A binder at this site faced a mixed chemical problem: a largely helical patch where glutamates and lysines lay beside nonpolar side chains, so that charges needed partners while greasy surfaces needed a close fit. The target was the enamine deaminase RidA from Rhodobacterales, and the binder was an antibody Fv. All structures and binding outcomes here were computed, and none was measured experimentally.

Target sequence: MITRHIQGKIHHRIVEHGDTVYIGGLVATDKTKDMKGQAQEIFGKLEELLAQAGTSKEKLLQVMIYSAAFDQKDAFNEAWCEWLAPETFPVRAYIGGAELSPGTLVEVVTVASK

Starting binder: VH: QVQLQHSGGGLEQPGGSLRISCAASGFTSSFHSSSWVRQAPGKGLQWVSTIIGDDDTTHYADSVRGRFTVSRDTSKNMVYLQMNSLRVEDTALYYCVKRKSIPLFWGQGTLVTVSS VL: DIQMTQSPATLSVSPGETVTLSCRASQSTMLFLAWYRHKAGQAPMILVSGITKRASGAPARFSGSGYGTEFTLTITSLQSEDFAVYYCLQSFQFPWTFGQGTKVEVK

The two are predicted to dock like this:
Amino acid sequence: MITRHIQGKIHHRIVEHGDTVYIGGLVATDKTKDMKGQAQEIFGKLEELLAQAGTSKEKLLQVMIYSAAFDQKDAFNEAWCEWLAPETFPVRAYIGGAELSPGTLVEVVTVASK
Amino acid sequence: QVQLQHSGGGLEQPGGSLRISCAASGFTSSFHSSSWVRQAPGKGLQWVSTIIGDDDTTHYADSVRGRFTVSRDTSKNMVYLQMNSLRVEDTALYYCVKRKSIPLFWGQGTLVTVSS
Amino acid sequence: DIQMTQSPATLSVSPGETVTLSCRASQSTMLFLAWYRHKAGQAPMILVSGITKRASGAPARFSGSGYGTEFTLTITSLQSEDFAVYYCLQSFQFPWTFGQGTKVEVK
């Protein structure tokens, strides 16, 4: 069974299939923040969406990280480790060189379990 | 302020069983994991076991695997350590340790003594 | 397993002195490195977490530093309650491992 939430123009923010939750790409709204600040804002938005889907950050399965600046990975990782305990880290990839909209340093795409 | 309240503990014979527990209060969110750490007399600190939130995945130190069982009751925000087949070397002060991310929160500990 | 090695094993110092304690990990702990002060009969007191972040409630005289696999706790102007055993802990992967401890004692 597929359930779709938060319809946008060309996508839904949340799609559920069985016990699996797919959350669309998230970016920070405040483009004046540095990498750590943008990541923190994204993680806050993600927690809200996970809760709306009836799950939590402890049940992350996969996080894809698209970054405009590979040399900012350590700053992203600082926000990451401040956010998650290592025993529940999902699978992850940090991809640099992404062309993102002006001011956007990072975009995060997430899969979680219920 | 987070407070971790221990209960249980006491004296037991080798081969016996004992259950200790830990209740969390003073906060509104769940922890990612709950752990037990112990310190035997004259020794350093040793991690014993962890139970991970939501899916109850468990991890054990080699010295206790098969004898100790960590569990929890989410409705009461309680964590338990069932200690079976106790040995003299299990004598220690046992601490409940909880976390959501980087910082760890420690209880005051409960004493378990195993002797003939 | 990540092995944690502390040095020195014992440090004999006078009140008011500044001391530096060392901790080395056999591999990366990411940010999951903490320092504790442990006085007999009490729960370990967290001093520093995340390598460098002083814990809430920890006195300002405590500071942490480090990079890679080498970590340092610095205590400025030692107080009477600072004569205790200090542990570093990695909580990055299971089994969690502590250093063997550094005993700071009165000279």

Binder residues are marked HC (heavy chain) or LC (light chain) and numbered sequentially along each chain, and unmarked residues belong to the target. The starting binder served as the first working design.

## Step 1: HC 99 and 101

HC Arg99Lys with HC Ser101Asp presumably made the binder far inferior to the working design. In CDR-H3, HC Arg99 had formed a salt bridge with Glu87 and lain against Ala85 and Pro86, while HC Ser101 hydrogen-bonded to the Glu82 backbone. The variant could not be placed reliably. Lysine may have lacked arginine's reach, or aspartate may have been repelled near Glu82.

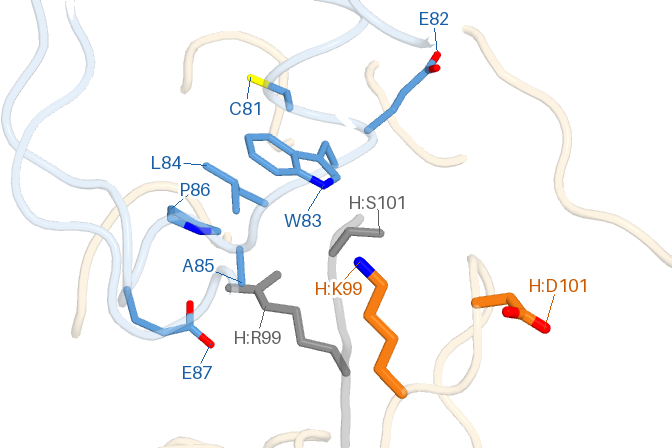
HC Arg99Lys and HC Ser101Asp overlaid on the earlier pose near Glu82 and Glu87, with old side chains gray, new ones orange and target residues blue. Dashes in these pictures mark polar contacts in a single prediction; a bond that most other predictions lack is treated as absent in the text.

## Step 2: HC 101 and LC 30

The variant with HC Ser101Leu and LC Met30Ile was thought to be much less able to bind, and it had no dependable pose. Leucine could not reproduce the serine hydroxyl's bond to Glu82, and branched isoleucine replaced a flexible CDR-L1 methionine that had touched Cys81. Either might have disturbed the fit.

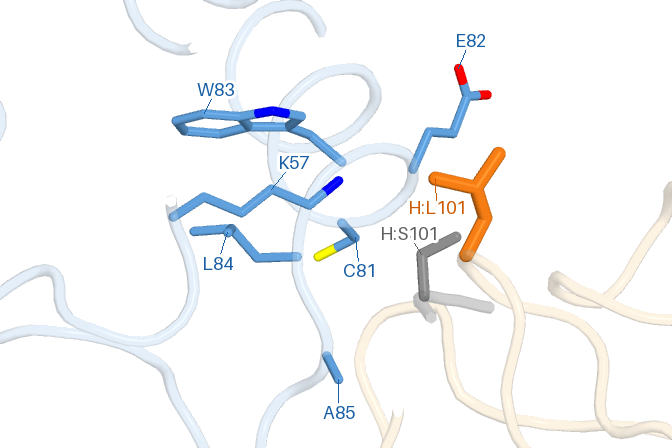
HC Ser101Leu overlaid on the earlier pose beside Glu82, Trp83 and Leu84.

## Step 3: HC 99 and 102

Compared with the working design, the binder carrying HC Arg99Gly and HC Ile102Tyr showed a large predicted loss of affinity. Its binding mode was uncertain. Glycine removed the charge that had paired with Glu87, and tyrosine put a broad ring where isoleucine had met Cys81 and Glu82.

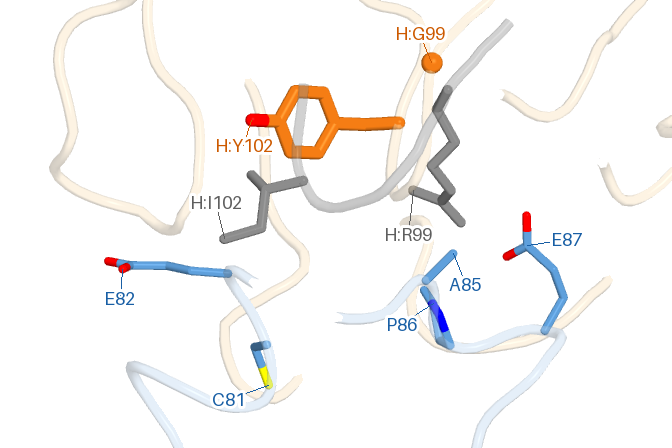
HC Arg99Gly and HC Ile102Tyr overlaid on the earlier pose near Cys81, Glu82 and Glu87.

## Step 4: HC 102 and LC 94

HC Ile102Val with LC Phe94Tyr presumably left the binder far weaker. Valine shortened a side chain that had rested on Cys81 and Glu82, and tyrosine added a hydroxyl to the CDR-L3 ring against Glu87. No trustworthy pose emerged to explain why such modest changes cost so much.

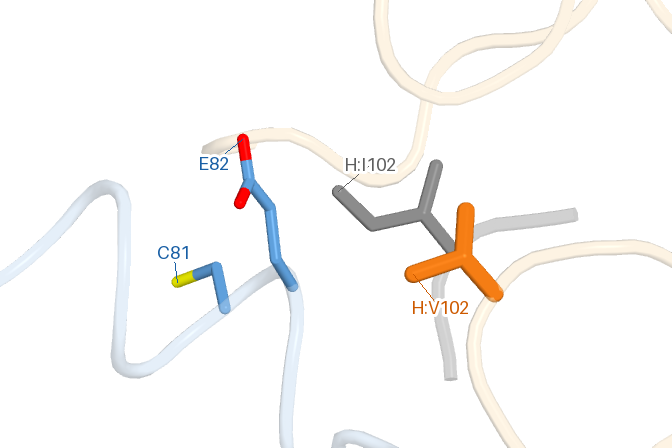
HC Ile102Val beside Cys81 and Glu82.

## Step 5: HC 32 and 101

HC His32Gln with HC Ser101Ala was thought to leave the binder better able to bind. The CDR-H1 histidine had made no lasting contact. Glutamine lay against Lys57, Glu58, Leu84 and Ala85, and hydrogen-bonded to Thr88 and the backbones of Trp83 and Ala85, as suits a flexible amide that can both donate and accept.

HC Ala101 traded the bond to Glu82 for packing against Glu82, Trp83 and Leu84, while LC Met30 slipped off Cys81. Either substitution could have supplied the gain, and both entered the working design.

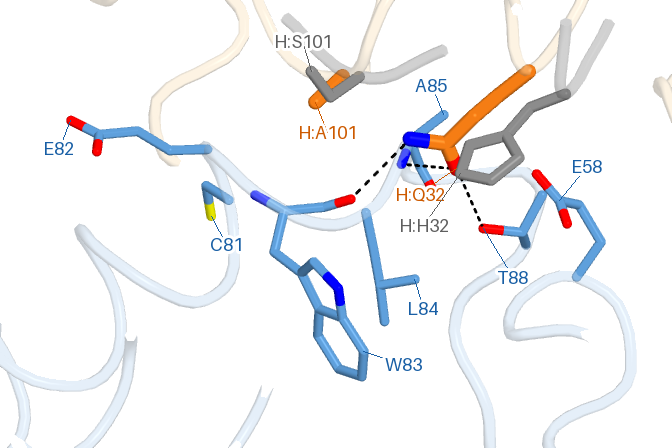
HC His32Gln and HC Ser101Ala near Glu58, Glu82, Trp83, Leu84, Ala85 and Thr88.

## Step 6: HC 53

The binder carrying HC Gly53Ser showed a large predicted gain in affinity. Glycine had made no stable contact, and serine only grazed Glu58. However, neighbouring HC Asp54 lost both a hydrogen bond to Ser56 and a close approach to the like-charged Glu58. Serine may therefore have settled CDR-H2 in a shape with less repulsion. It was carried forward.

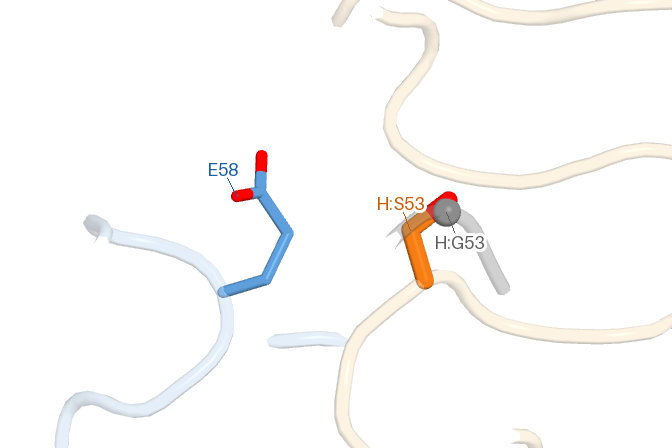
HC Gly53Ser beside Glu58.

## Step 7: HC 33 and LC 32

HC Ser33His with LC Phe32Leu presumably made the binder far inferior, and no reliable pose was found. HC Ser33 had hydrogen-bonded to Glu87, and LC Phe32 had covered Cys81, Pro86 and Phe89. Histidine may have crowded the glutamate, or leucine may have covered that nonpolar patch less fully.

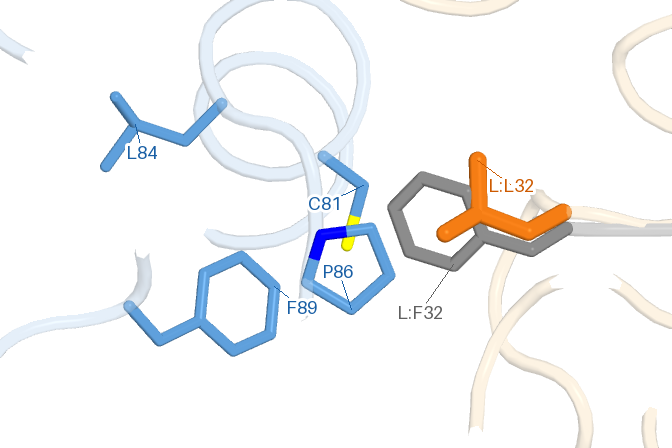
LC Phe32Leu overlaid on the earlier pose near Cys81, Pro86 and Phe89.

## Step 8: HC 55 and LC 30

The variant with HC Asp55Ser and LC Met30Arg was thought to be less able to bind. A salt bridge from HC Asp55 to Lys59 gave way to faint contact with Glu58 and Lys59. Arginine found no lasting partner, whereas methionine had again been resting on Cys81. HC Asp54 also returned toward Ser56 and Glu58, and that renewed repulsion may have contributed, even though LC Lys53 moved away from the like-charged Lys36.

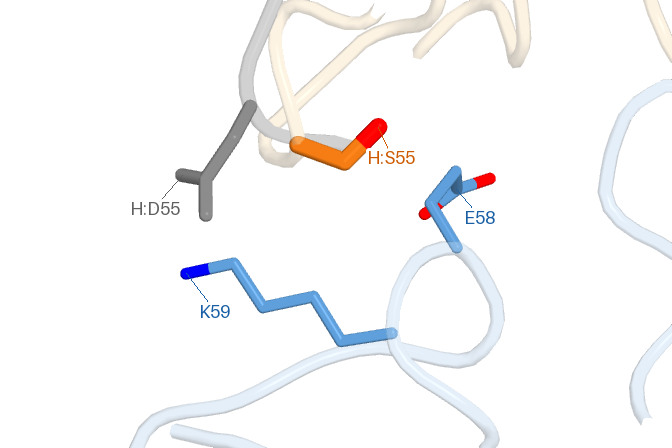
HC Asp55Ser beside Glu58 and Lys59.

## Step 9: HC 53 and 101

The binder carrying HC Ser53Asp and HC Ala101Pro showed a steep predicted loss of affinity. Aspartate lost serine's light touch on Glu58, and HC Asp54 again approached that glutamate. Proline kept alanine's contacts with Trp83 and Leu84 and added Glu82, while HC Ile52 reached Thr88. Extra negative charge or a constrained CDR-H3 backbone may have outweighed the added packing.

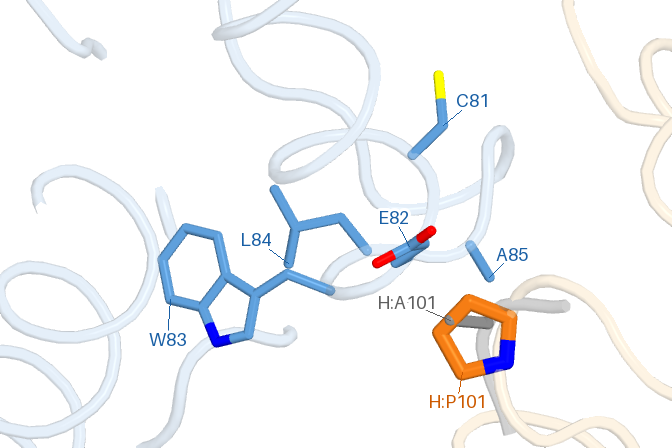
HC Ala101Pro beside Glu82, Trp83 and Leu84.

## Step 10: HC 53 and LC 32

HC Ser53Val with LC Phe32Asn presumably weakened binding greatly. Valine brushed Glu58 much as serine had, but HC Asp54 moved back near that glutamate. Asparagine kept only Pro86 from the phenylalanine's contacts, giving up Cys81 and Phe89. A small polar amide was probably a poor cover for this greasy surface, although its share of the loss was not isolated.

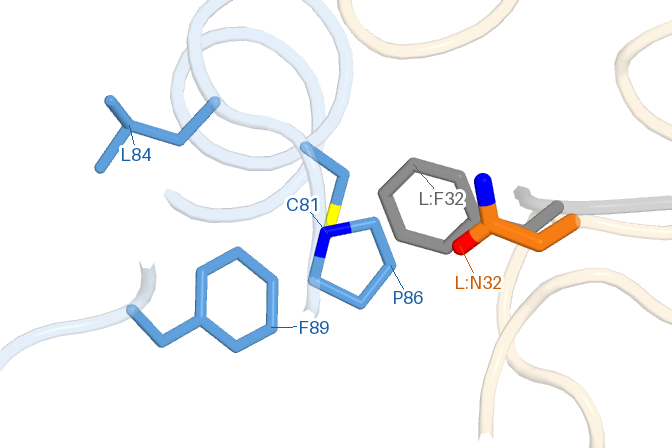
LC Phe32Asn near Cys81, Pro86 and Phe89.

## Step 11: HC 33 and 52

HC Ser33Met with HC Ile52Ala was thought to leave the binder much less able to bind, with no credible pose. Both original residues had touched Glu87. Methionine removed a hydrogen-bonding hydroxyl and alanine removed packing surface, which plausibly left the glutamate poorly held.

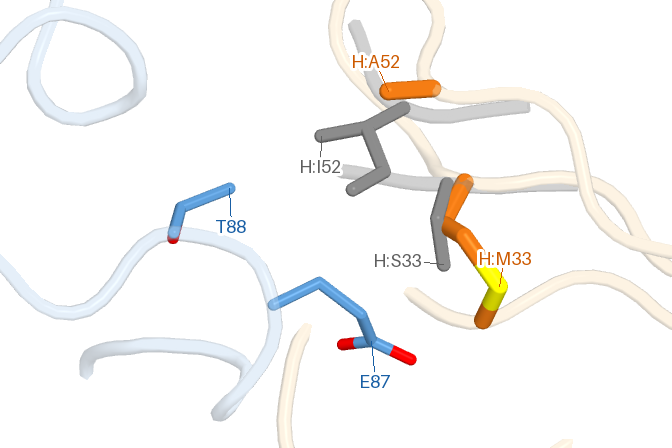
HC Ser33Met and HC Ile52Ala near Glu87 and Thr88.

## Step 12: LC 92

The binder carrying LC Phe92Tyr showed essentially no change in predicted affinity. Both rings lay against Pro86, suggesting that the aromatic face mattered and the hydroxyl added little. The working design kept phenylalanine.

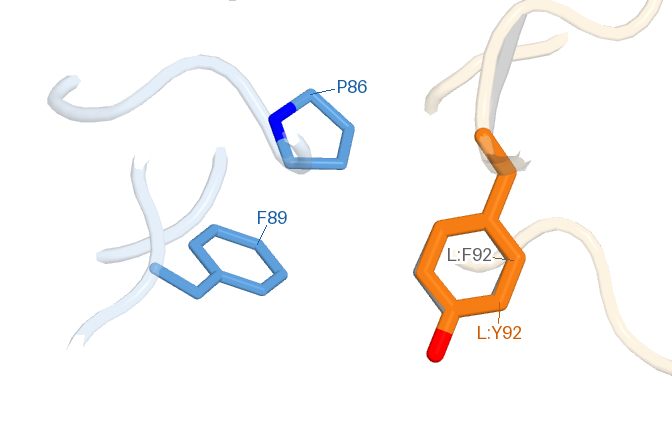
LC Phe92Tyr near Pro86 and Phe89.

## Step 13: HC 32 and 53

HC Gln32His with HC Ser53Asp presumably made the binder far inferior. Histidine still touched Ala85 and gained a hydrogen bond to Glu87, but lost glutamine's packing on Lys57, Glu58 and Leu84 and its bonds to Glu58 and the Ala85 backbone. HC Ser33 let go of Glu87, HC Arg99 left Ala85, and HC Asp53 found no partner. A new salt bridge from HC Asp54 to Lys59 apparently could not compensate.

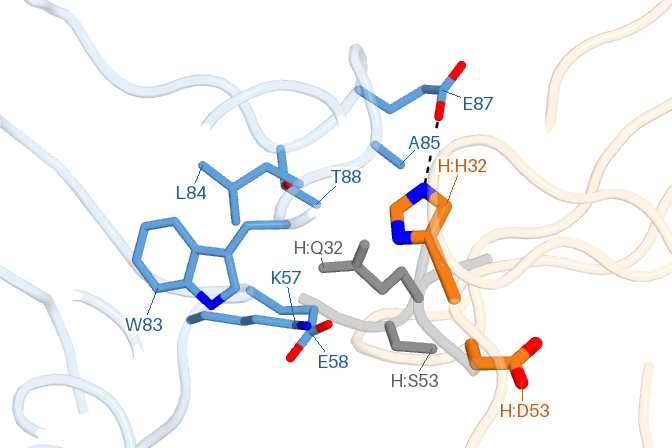
HC Gln32His and HC Ser53Asp near Lys57, Glu58, Leu84, Ala85 and Glu87.

## Step 14: HC 55 and 103

The variant with HC Asp55Gly and HC Pro103Leu was thought to be better able to bind. Glycine gave up the salt bridge and barely reached Lys59, and neither residue at HC 103 held the target. HC Gln32 regained its bond to the Trp83 backbone, while HC Ile102 left Cys81 and Glu82. These contacts did not readily explain the gain, which may have come from freer loop backbones. Both substitutions joined the working design.

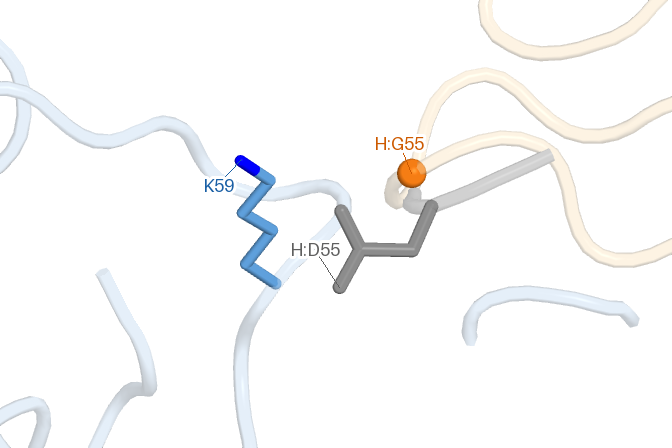
HC Asp55Gly beside Lys59.

## Step 15: HC 54 and 101

The binder carrying HC Asp54Glu and HC Ala101Ile showed a predicted loss of affinity. Glutamate added contact with Lys59 to that with Glu58, and isoleucine touched Glu82, Trp83 and Leu84 as alanine had. HC Gln32, however, lost Lys57, Leu84 and its bond to the Trp83 backbone, perhaps displaced by one of the larger side chains.

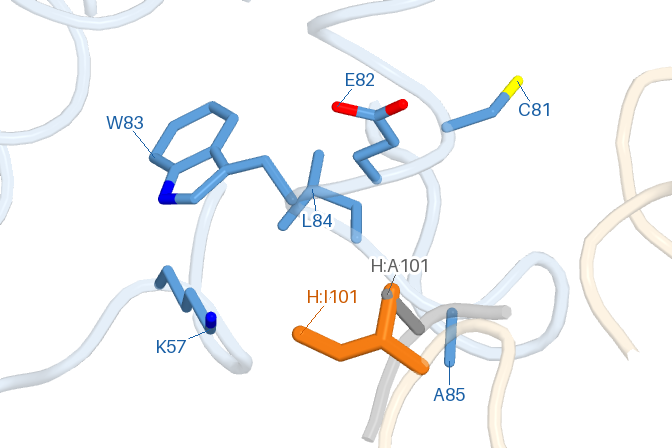
HC Ala101Ile near Lys57, Glu82, Trp83 and Leu84.

## The resulting design

The best design came from step 14 and carried HC His32Gln, Gly53Ser, Asp55Gly, Ser101Ala and Pro103Leu. It had a confidently modelled interface and was predicted to bind far better than the starting binder.

Final binder: VH: QVQLQHSGGGLEQPGGSLRISCAASGFTSSFQSSSWVRQAPGKGLQWVSTIISDGDTTHYADSVRGRFTVSRDTSKNMVYLQMNSLRVEDTALYYCVKRKAILLFWGQGTLVTVSS VL: DIQMTQSPATLSVSPGETVTLSCRASQSTMLFLAWYRHKAGQAPMILVSGITKRASGAPARFSGSGYGTEFTLTITSLQSEDFAVYYCLQSFQFPWTFGQGTKVEVK

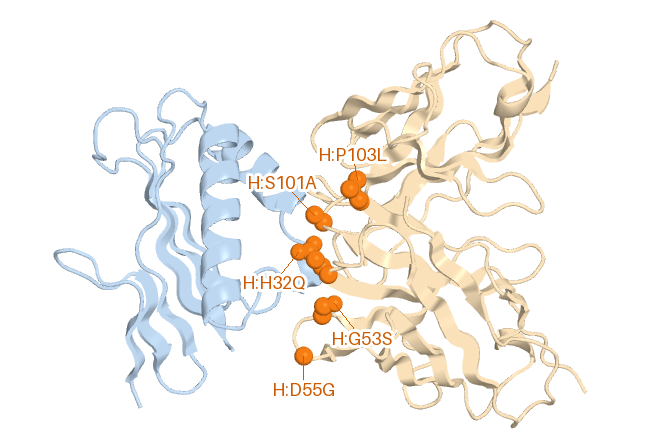
The final complex, with the target pale blue, the binder pale orange and side chains that differ from the start as orange spheres.

The predictions favored enclosing Glu87 with arginine at HC 99, a small hydroxyl at HC 33, and nonpolar packing from HC Ile52 and LC Phe94. Over Cys81, Pro86 and Phe89 they favored an aromatic ring at LC 32, flanked by LC Met30, LC Leu31 and either phenylalanine or tyrosine at LC 92. The best designs also offered glutamine at HC 32 to the backbone of Trp83 and Ala85, with alanine at HC 101 and serine at HC 53. The salt bridge to Lys59 was dispensable.

The predictions disfavored extra negative charge near Glu58, larger residues at HC 101, loss of the LC 32 ring and changes to the partners of Glu87. Most of these preferences rested on paired substitutions, and only serine at HC 53 was shown to improve predicted binding on its own.